# Editing a minibinder against a DUF7710 domain-containing protein

The target was a DUF7710 domain-containing protein from Pseudomonadota.

Target sequence, possibly a single domain: MNEHHQQKWIWVFTGESAQFCSAVFDDKALAEEWIRSQSVSGVLTRMPLNLSAYDWATGAGHFVPRWDEQKTPRFIQRFSCASLEHGHYVDGMQG

Starting binder sequence: MEYTLKYIFFYPDEEDGEDYMIYVVDVKDEDGNIYEYYIIVPDDEPFDFDNIEDYEFYPYPFR

The predicted pose of the binder on its target:
Amino acid sequence: MNEHHQQKWIWVFTGESAQFCSAVFDDKALAEEWIRSQSVSGVLTRMPLNLSAYDWATGAGHFVPRWDEQKTPRFIQRFSCASLEHGHYVDGMQG
Amino acid sequence: MEYTLKYIFFYPDEEDGEDYMIYVVDVKDEDGNIYEYYIIVPDDEPFDFDNIEDYEFYPYPFR
């Protein structure tokens, strides 16, 4: 297990108009095959495993919190970053 | 009018433009109808929720 030497990534699928994600994969090709096979629509987002979007964005200086409000639990729990790789799918096909 | 902050997105500009934040808010009118908008704020400006009505609102999801 090489967890100490590299960041692991997962792929999270959230359906069009859905509040919650419906599938998680550790391999993009597996995610895309499922998306295609079920003809689903939504967003597939690459997320760091065991690391929040906030901690990922702040950890290398990509996002620098400037005010105390940006360090509160409510800010952290709502935060994501557009640099996280993602793709949009319509009826199983990437748009 | 009642405002609820829902999502916060950080958009770094990879092309040397300005970084910005997107704040997605639910707006509940006096009749109880809920509309979802977003607000764009440069990353070097604080988000002033107490004066949220002073911002320009755009329909969410992005159109």

Every structure and binding outcome described here was predicted by computation, not measured.

## Round 1: Pro12Thr

Replacing the binder's Pro12 with threonine was predicted to weaken binding, and the starting design remained the parent. The proline sat in a loop just past the first strand and only grazed target Cys81 and Ser83, yet with threonine the binder could not be placed reliably. Proline restricts the backbone, so its value may have lain in shaping the loop.

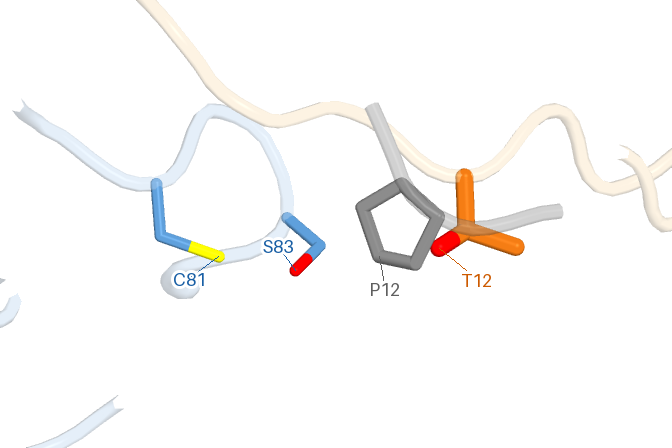
Pro12Thr beside target Cys81 and Ser83, with the old side chain in gray, the new one in orange and target residues in blue. Only one of the repeated predictions is pictured each time, with dashes for its possible hydrogen bonds; some don't hold up in repeat predictions, and the text doesn't count them.

## Round 2: Pro12His

Histidine at the same position also ranked worse and was dropped. It made no lasting contact with the target, giving up proline's light touch on Cys81 and Ser83 and presumably its stiffening of the loop as well.

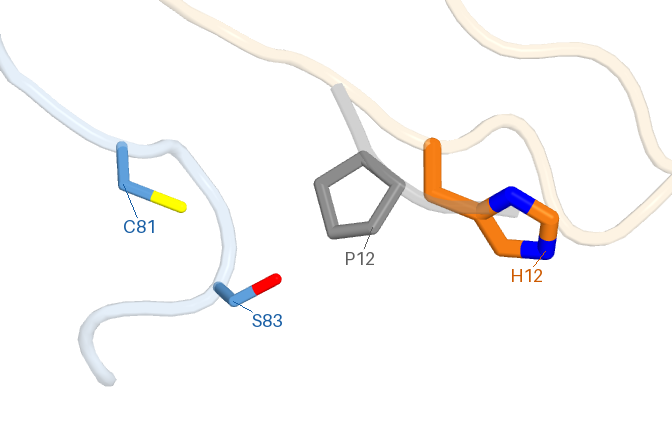
Pro12His with target Cys81 and Ser83.

## Round 3: Tyr7Phe

Tyr7Phe, in the binder's first strand, left the ranking essentially unchanged and was not kept. Either ring merely brushed target Arg78, suggesting that the tyrosine hydroxyl contributed little.

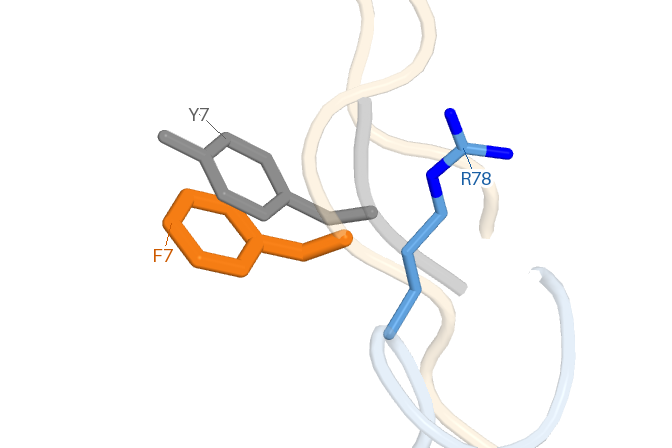
Tyr7Phe next to target Arg78.

## Round 4: Phe9Val and Phe49Glu

With Phe9Val and Phe49Glu together, the modelled interface improved, and both edits entered the parent. In the first strand, Phe9 had rested against target Ser80, whereas valine, a branched residue well suited to strands, lay against Cys81 and Ala82. In a binder loop, Phe49 had found no stable partner, but glutamate formed salt bridges with Arg74 and Arg78 on a target helix. Pairing an acid with those arginines was a plausible source of the gain, although neither edit was tested alone.

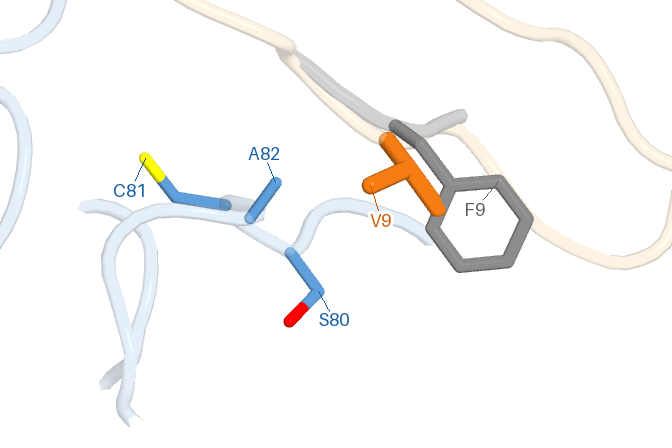
Phe9Val against target Ser80, Cys81 and Ala82.

## Round 5: Val9Glu

Val9Glu was predicted to diminish binding sharply, so valine stayed. Glutamate gave up the packing against target Cys81 and Ala82 and only skimmed Ser80, while the backbone of binder Asp43 lost its hydrogen bond to target Arg66. A charged side chain was probably a poor match for this small, nonpolar patch.

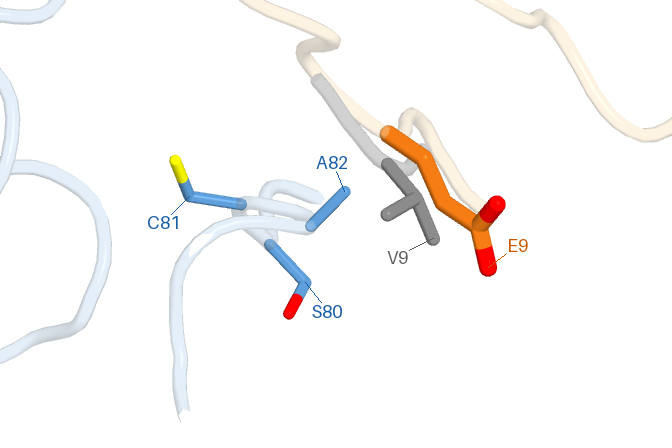
Val9Glu with target Ser80, Cys81 and Ala82.

## Round 6: Phe10Tyr and Glu45Ile

The combination of Phe10Tyr and Glu45Ile ranked level with the parent and was set aside. Like phenylalanine, Tyr10 lay against target His62, Phe63 and Phe79, with its backbone hydrogen-bonded to those of Ser80 and Ala82. It added a hydrogen bond to the His62 backbone, without evident benefit. At binder loop position 45, both glutamate and isoleucine scarcely reached target Trp67.

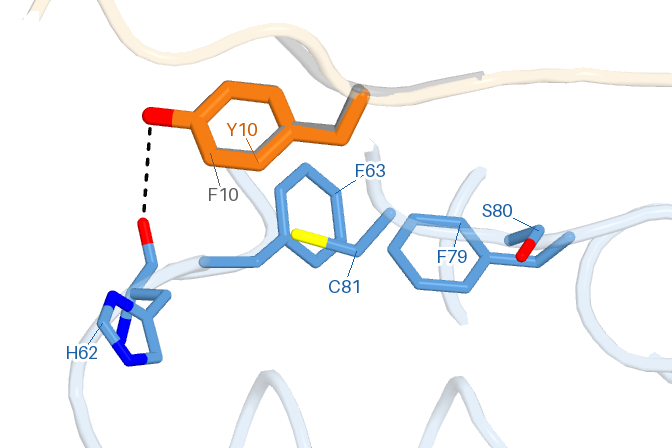
Phe10Tyr among target His62, Phe63, Phe79, Ser80 and Cys81.

## Round 7: Pro12Trp and Asp44Gln

The loop edits Pro12Trp and Asp44Gln ranked far worse and were discarded. Tryptophan spread across target Trp56, His62, Cys81 and Ser83 and bonded to Ser83 through its backbone. Gln44 settled against target Arg66, which aspartate had only grazed, and binder Tyr7 and Ile8 gained contacts too. These additions did not explain the decline. Losing proline's rigidity may have outweighed them, as may the disappearance of the bond from binder Asp43's backbone to Arg66.

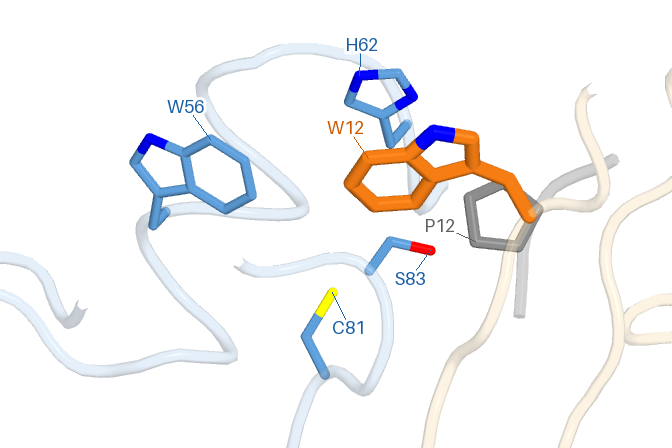
Pro12Trp with target Trp56, His62, Cys81 and Ser83.

## Round 8: Phe10Leu

The modelled interface deteriorated with Phe10Leu, and the parent kept phenylalanine. Leucine preserved the backbone pairing and the contacts with target His62, Phe63 and Phe79, even adding Cys81. The cost may have arisen elsewhere: binder Met21 shifted from target Phe63 to Phe79, and binder Asp43 lost both its hydrogen bond and its salt bridge to target Arg66.

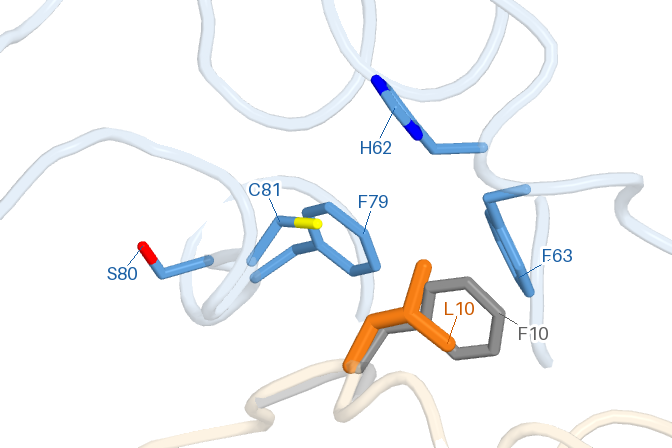
Phe10Leu among target His62, Phe63, Phe79, Ser80 and Cys81.

## Round 9: Phe10Leu and Glu14Lys

Pairing Phe10Leu with Glu14Lys was likewise predicted to weaken binding, and neither was retained. This time leucine gained target Cys81 but let go of His62, while binder loop residue 14 had no consistent partner with either charge. The backbone of binder Phe47 picked up a hydrogen bond to target Glu69, but that of Asp43 again lost its bond to target Arg66.

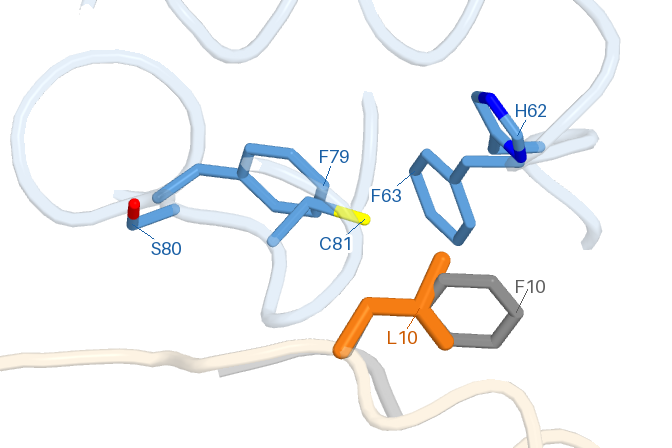
Phe10Leu with target His62, Phe63, Phe79, Ser80 and Cys81 around it.

## Round 10: Tyr7Thr

Tyr7Thr was predicted to boost binding and was carried forward. In the parent, tyrosine had lightly touched target Gln19 and Arg78, and threonine kept only a glancing contact with Arg78, so the contacts offered no explanation. Threonine favors extended backbones and may have steadied the binder's first strand better than either tyrosine or phenylalanine.

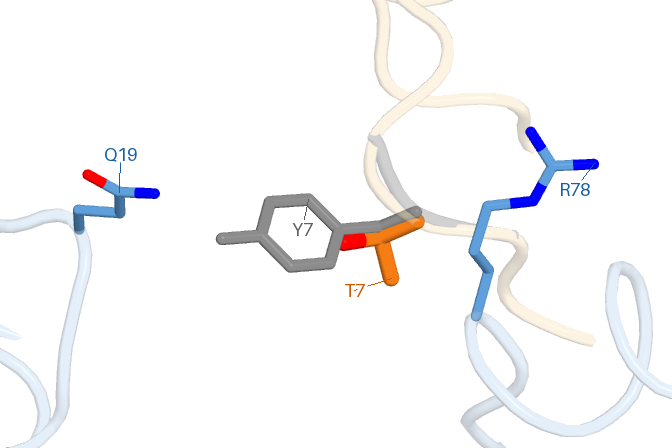
Tyr7Thr near target Gln19 and Arg78.

## Round 11: Leu5Glu and Ile8Glu

With Leu5Glu and Ile8Glu the design ranked far worse, and both were rejected. These first-strand residues had leaned on target Arg78, with Ile8 also covering Phe75, and after the edits no dependable binding arrangement emerged. Acids might seem natural partners for an arginine, but this part of the interface apparently relied on nonpolar packing. How much each edit cost could not be separated.

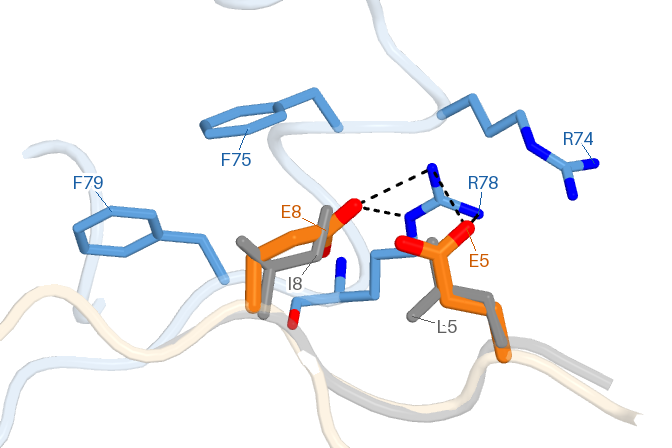
Leu5Glu and Ile8Glu with target Arg74, Phe75, Arg78 and Phe79.

## Round 12: Tyr11Ile and Asp44Leu

Tyr11Ile with Asp44Leu was predicted to diminish binding, leaving the parent as it was. Tyr11, in the first strand, had sat against target Ala82, which isoleucine hardly reached. Leu44 made closer contact with target Arg66 than aspartate had, but the neighboring Asp43 lost its backbone bond to that arginine. Either loss could have contributed.

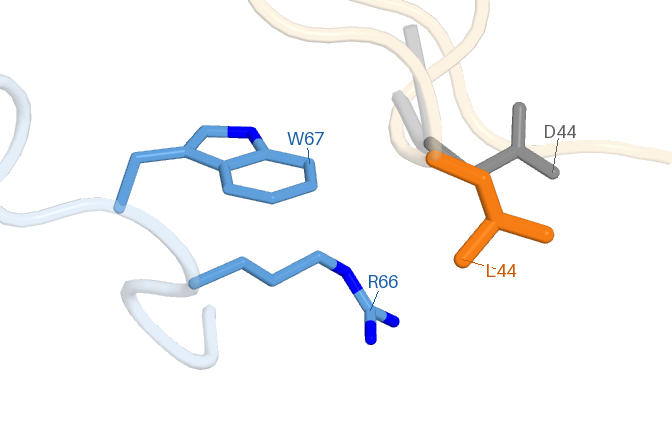
Asp44Leu beside target Arg66 and Trp67.

## Round 13: Phe10Ala and Pro46Tyr

Phe10Ala and Pro46Tyr were together predicted to strengthen binding, and this design became the parent. Alanine gave up target His62 but still met Phe63 and Phe79, gained Cys81 and preserved the backbone bonds to Ser80 and Ala82. In the loop, Tyr46 lay against target Trp67 as proline had, while binder Met21 lost touch with target Phe75. A small residue may have let the strands sit comfortably together, and tyrosine may have offered the tryptophan a broader face, but the gain could only be assigned to the pair.

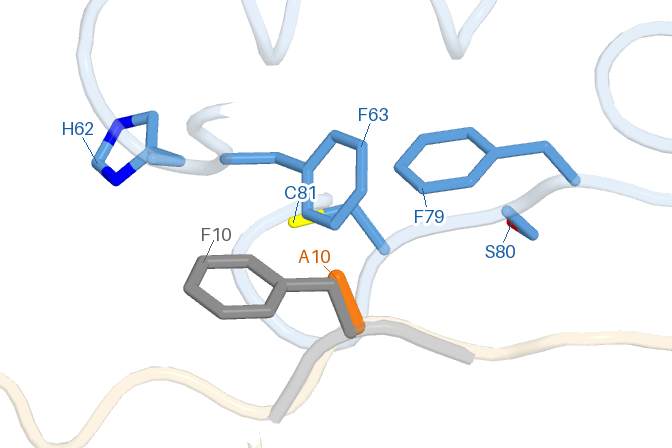
Phe10Ala among target His62, Phe63, Phe79, Ser80 and Cys81.

## Round 14: Ala10Met and Glu49Asp

The modelled interface deteriorated severely with Ala10Met and Glu49Asp, and both were dropped. Methionine regained target His62 at the expense of Cys81, and binder Val9 and Met21 picked up some packing. Aspartate, a methylene shorter than glutamate, held the salt bridge to target Arg74 but lost Arg78. That shorter reach was a likely cost, though extra bulk at position 10 could also have mattered.

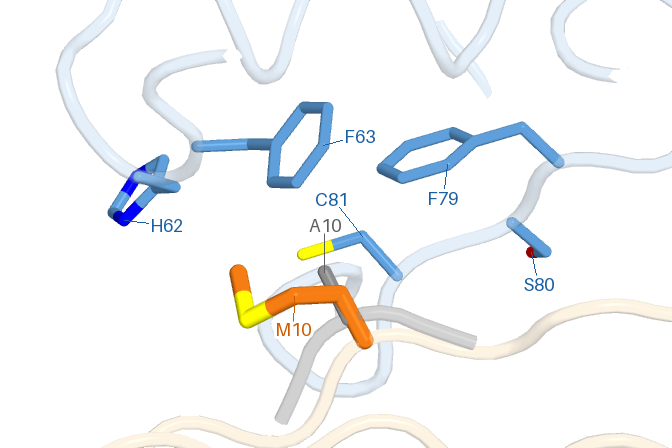
Ala10Met with target His62, Phe63, Phe79, Ser80 and Cys81.

## Round 15: Ile8Trp and Glu49Asp

Ile8Trp combined with Glu49Asp also ranked far worse and was not adopted. Tryptophan extended isoleucine's contacts to target Arg74 and Phe79 and hydrogen-bonded to the Phe75 backbone, and binder Thr7, Val9 and Met21 gained contacts. However, binder Leu5 no longer packed against target Arg78, and Asp49 again bridged only to Arg74. A looser hold on Arg78 fitted both this round and the previous one, although aspartate was never tested by itself.

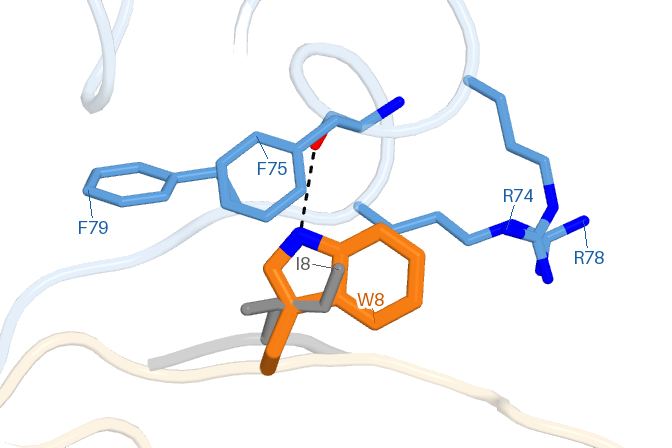
Ile8Trp against target Arg74, Phe75, Arg78 and Phe79.

## Round 16: Ile8Gln

On its own, Ile8Gln was predicted to weaken binding greatly, so isoleucine remained. Glutamine kept the backbone pairing with target Arg78 and Ser80, reached Phe79, and added hydrogen bonds to Arg78 and the Phe75 backbone. Binder Thr7, Val9 and Met21 again gained contacts, while Leu5 lost its backbone bond to Arg78. Burying an amide strips it of water, and the new bonds probably failed to repay that cost where isoleucine had fitted against Phe75 and Arg78.

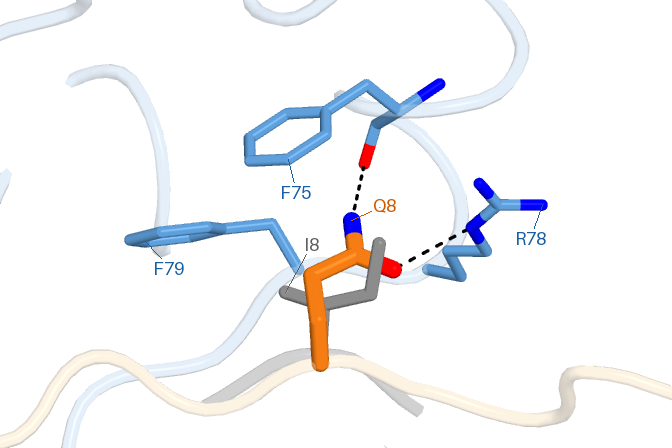
Ile8Gln with target Phe75, Arg78 and Phe79.

## Round 17: Glu45Asp

Glu45Asp made no appreciable difference to predicted binding, and the parent stood. Both acids only skirted target Trp67. Together with the isoleucine in round 6, this suggested a tolerant loop position at the edge of the interface.

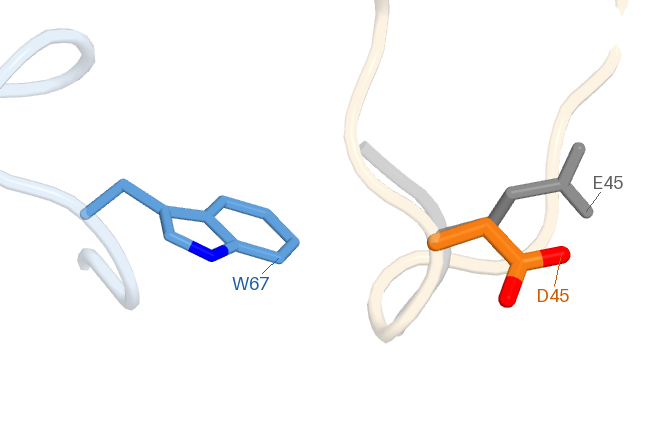
Glu45Asp near target Trp67.

## Round 18: Ala10Leu and Glu14Lys

Ala10Leu with Glu14Lys ranked worse and was not kept. Leucine met the same target residues as alanine, packing against Phe63, Phe79 and Cys81, and Lys14 again found no regular partner. Binder Met21 even recovered target Phe75. The contacts did not account for the result, but every design with Leu10 had ranked below its parent.

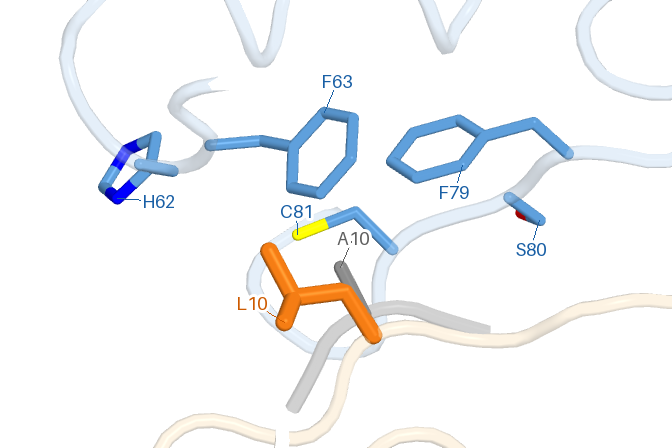
Ala10Leu among target His62, Phe63, Phe79, Ser80 and Cys81.

## Round 19: Tyr11Trp and Met21Phe

Tyr11Trp and Met21Phe were predicted to diminish binding steeply, and neither was taken up. Trp11 rested on target Ala82 as tyrosine had, and Phe21, in the binder's second strand, kept target Phe63 while adding Phe75. No lost contact explained the drop, though the larger side chains may have been hard to accommodate.

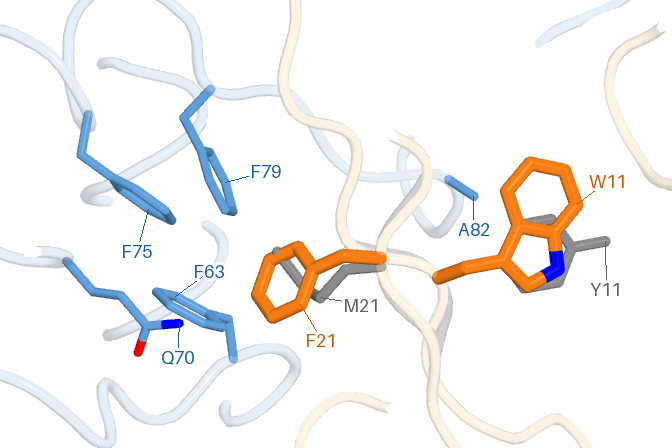
Tyr11Trp and Met21Phe with target Phe63, Gln70, Phe75, Phe79 and Ala82.

## Tyr7Thr, Phe9Val, Phe10Ala, Pro46Tyr and Phe49Glu together

The best design was the one made in round 13, which carried these five edits. It ranked far better than the starting binder, and its interface was predicted with confidence.

Final binder sequence: MEYTLKTIVAYPDEEDGEDYMIYVVDVKDEDGNIYEYYIIVPDDEYFDEDNIEDYEFYPYPFR

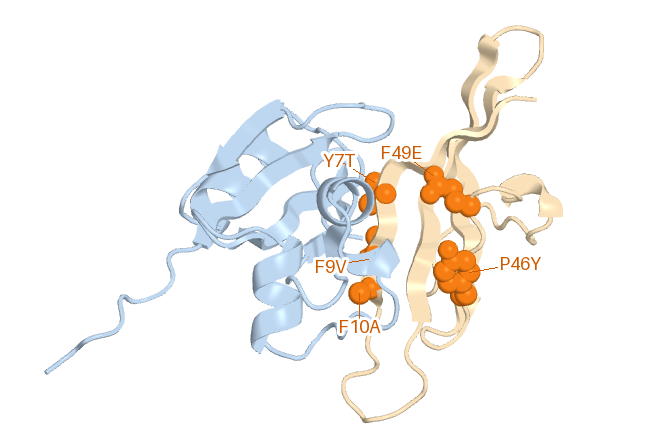
The final complex, with the target in pale blue, the binder in pale orange and side chains that differ from the start as orange spheres.

The predictions favored a binder whose first strand paired with the target's, with the backbones of binder residues 8 and 10 bonded to target Arg78, Ser80 and Ala82. Nonpolar side chains of modest size suited this strand: Leu5 and Ile8 against target Arg78, Ile8 also against Phe75, and Val9 over Cys81 and Ala82. Binder position 10, facing target Phe63 and Phe79, followed no simple size rule. It accepted phenylalanine or tyrosine, fared best as alanine alongside Tyr46, and disfavored leucine. Threonine was preferred at binder position 7 and proline at 12, perhaps for their effects on the backbone.

Around that strand, the models favored binder Tyr11 on target Ala82, binder Met21 on target Phe63 and binder Tyr46 on target Trp67. They also favored loop acids that reached the target's arginines, with Asp43 holding Arg66 and Glu49 spanning Arg74 and Arg78. Every design seen to lose the Asp43 backbone bond ranked worse.

The predictions argued against charged or polar side chains at binder positions 8 and 9 and against replacing Pro12. On the less certain evidence of paired edits, they also argued against an acid at position 5, shortening Glu49, or enlarging residues 11 and 21. Extra contacts alone were a poor guide, since several designs that gained them were predicted to bind far more weakly.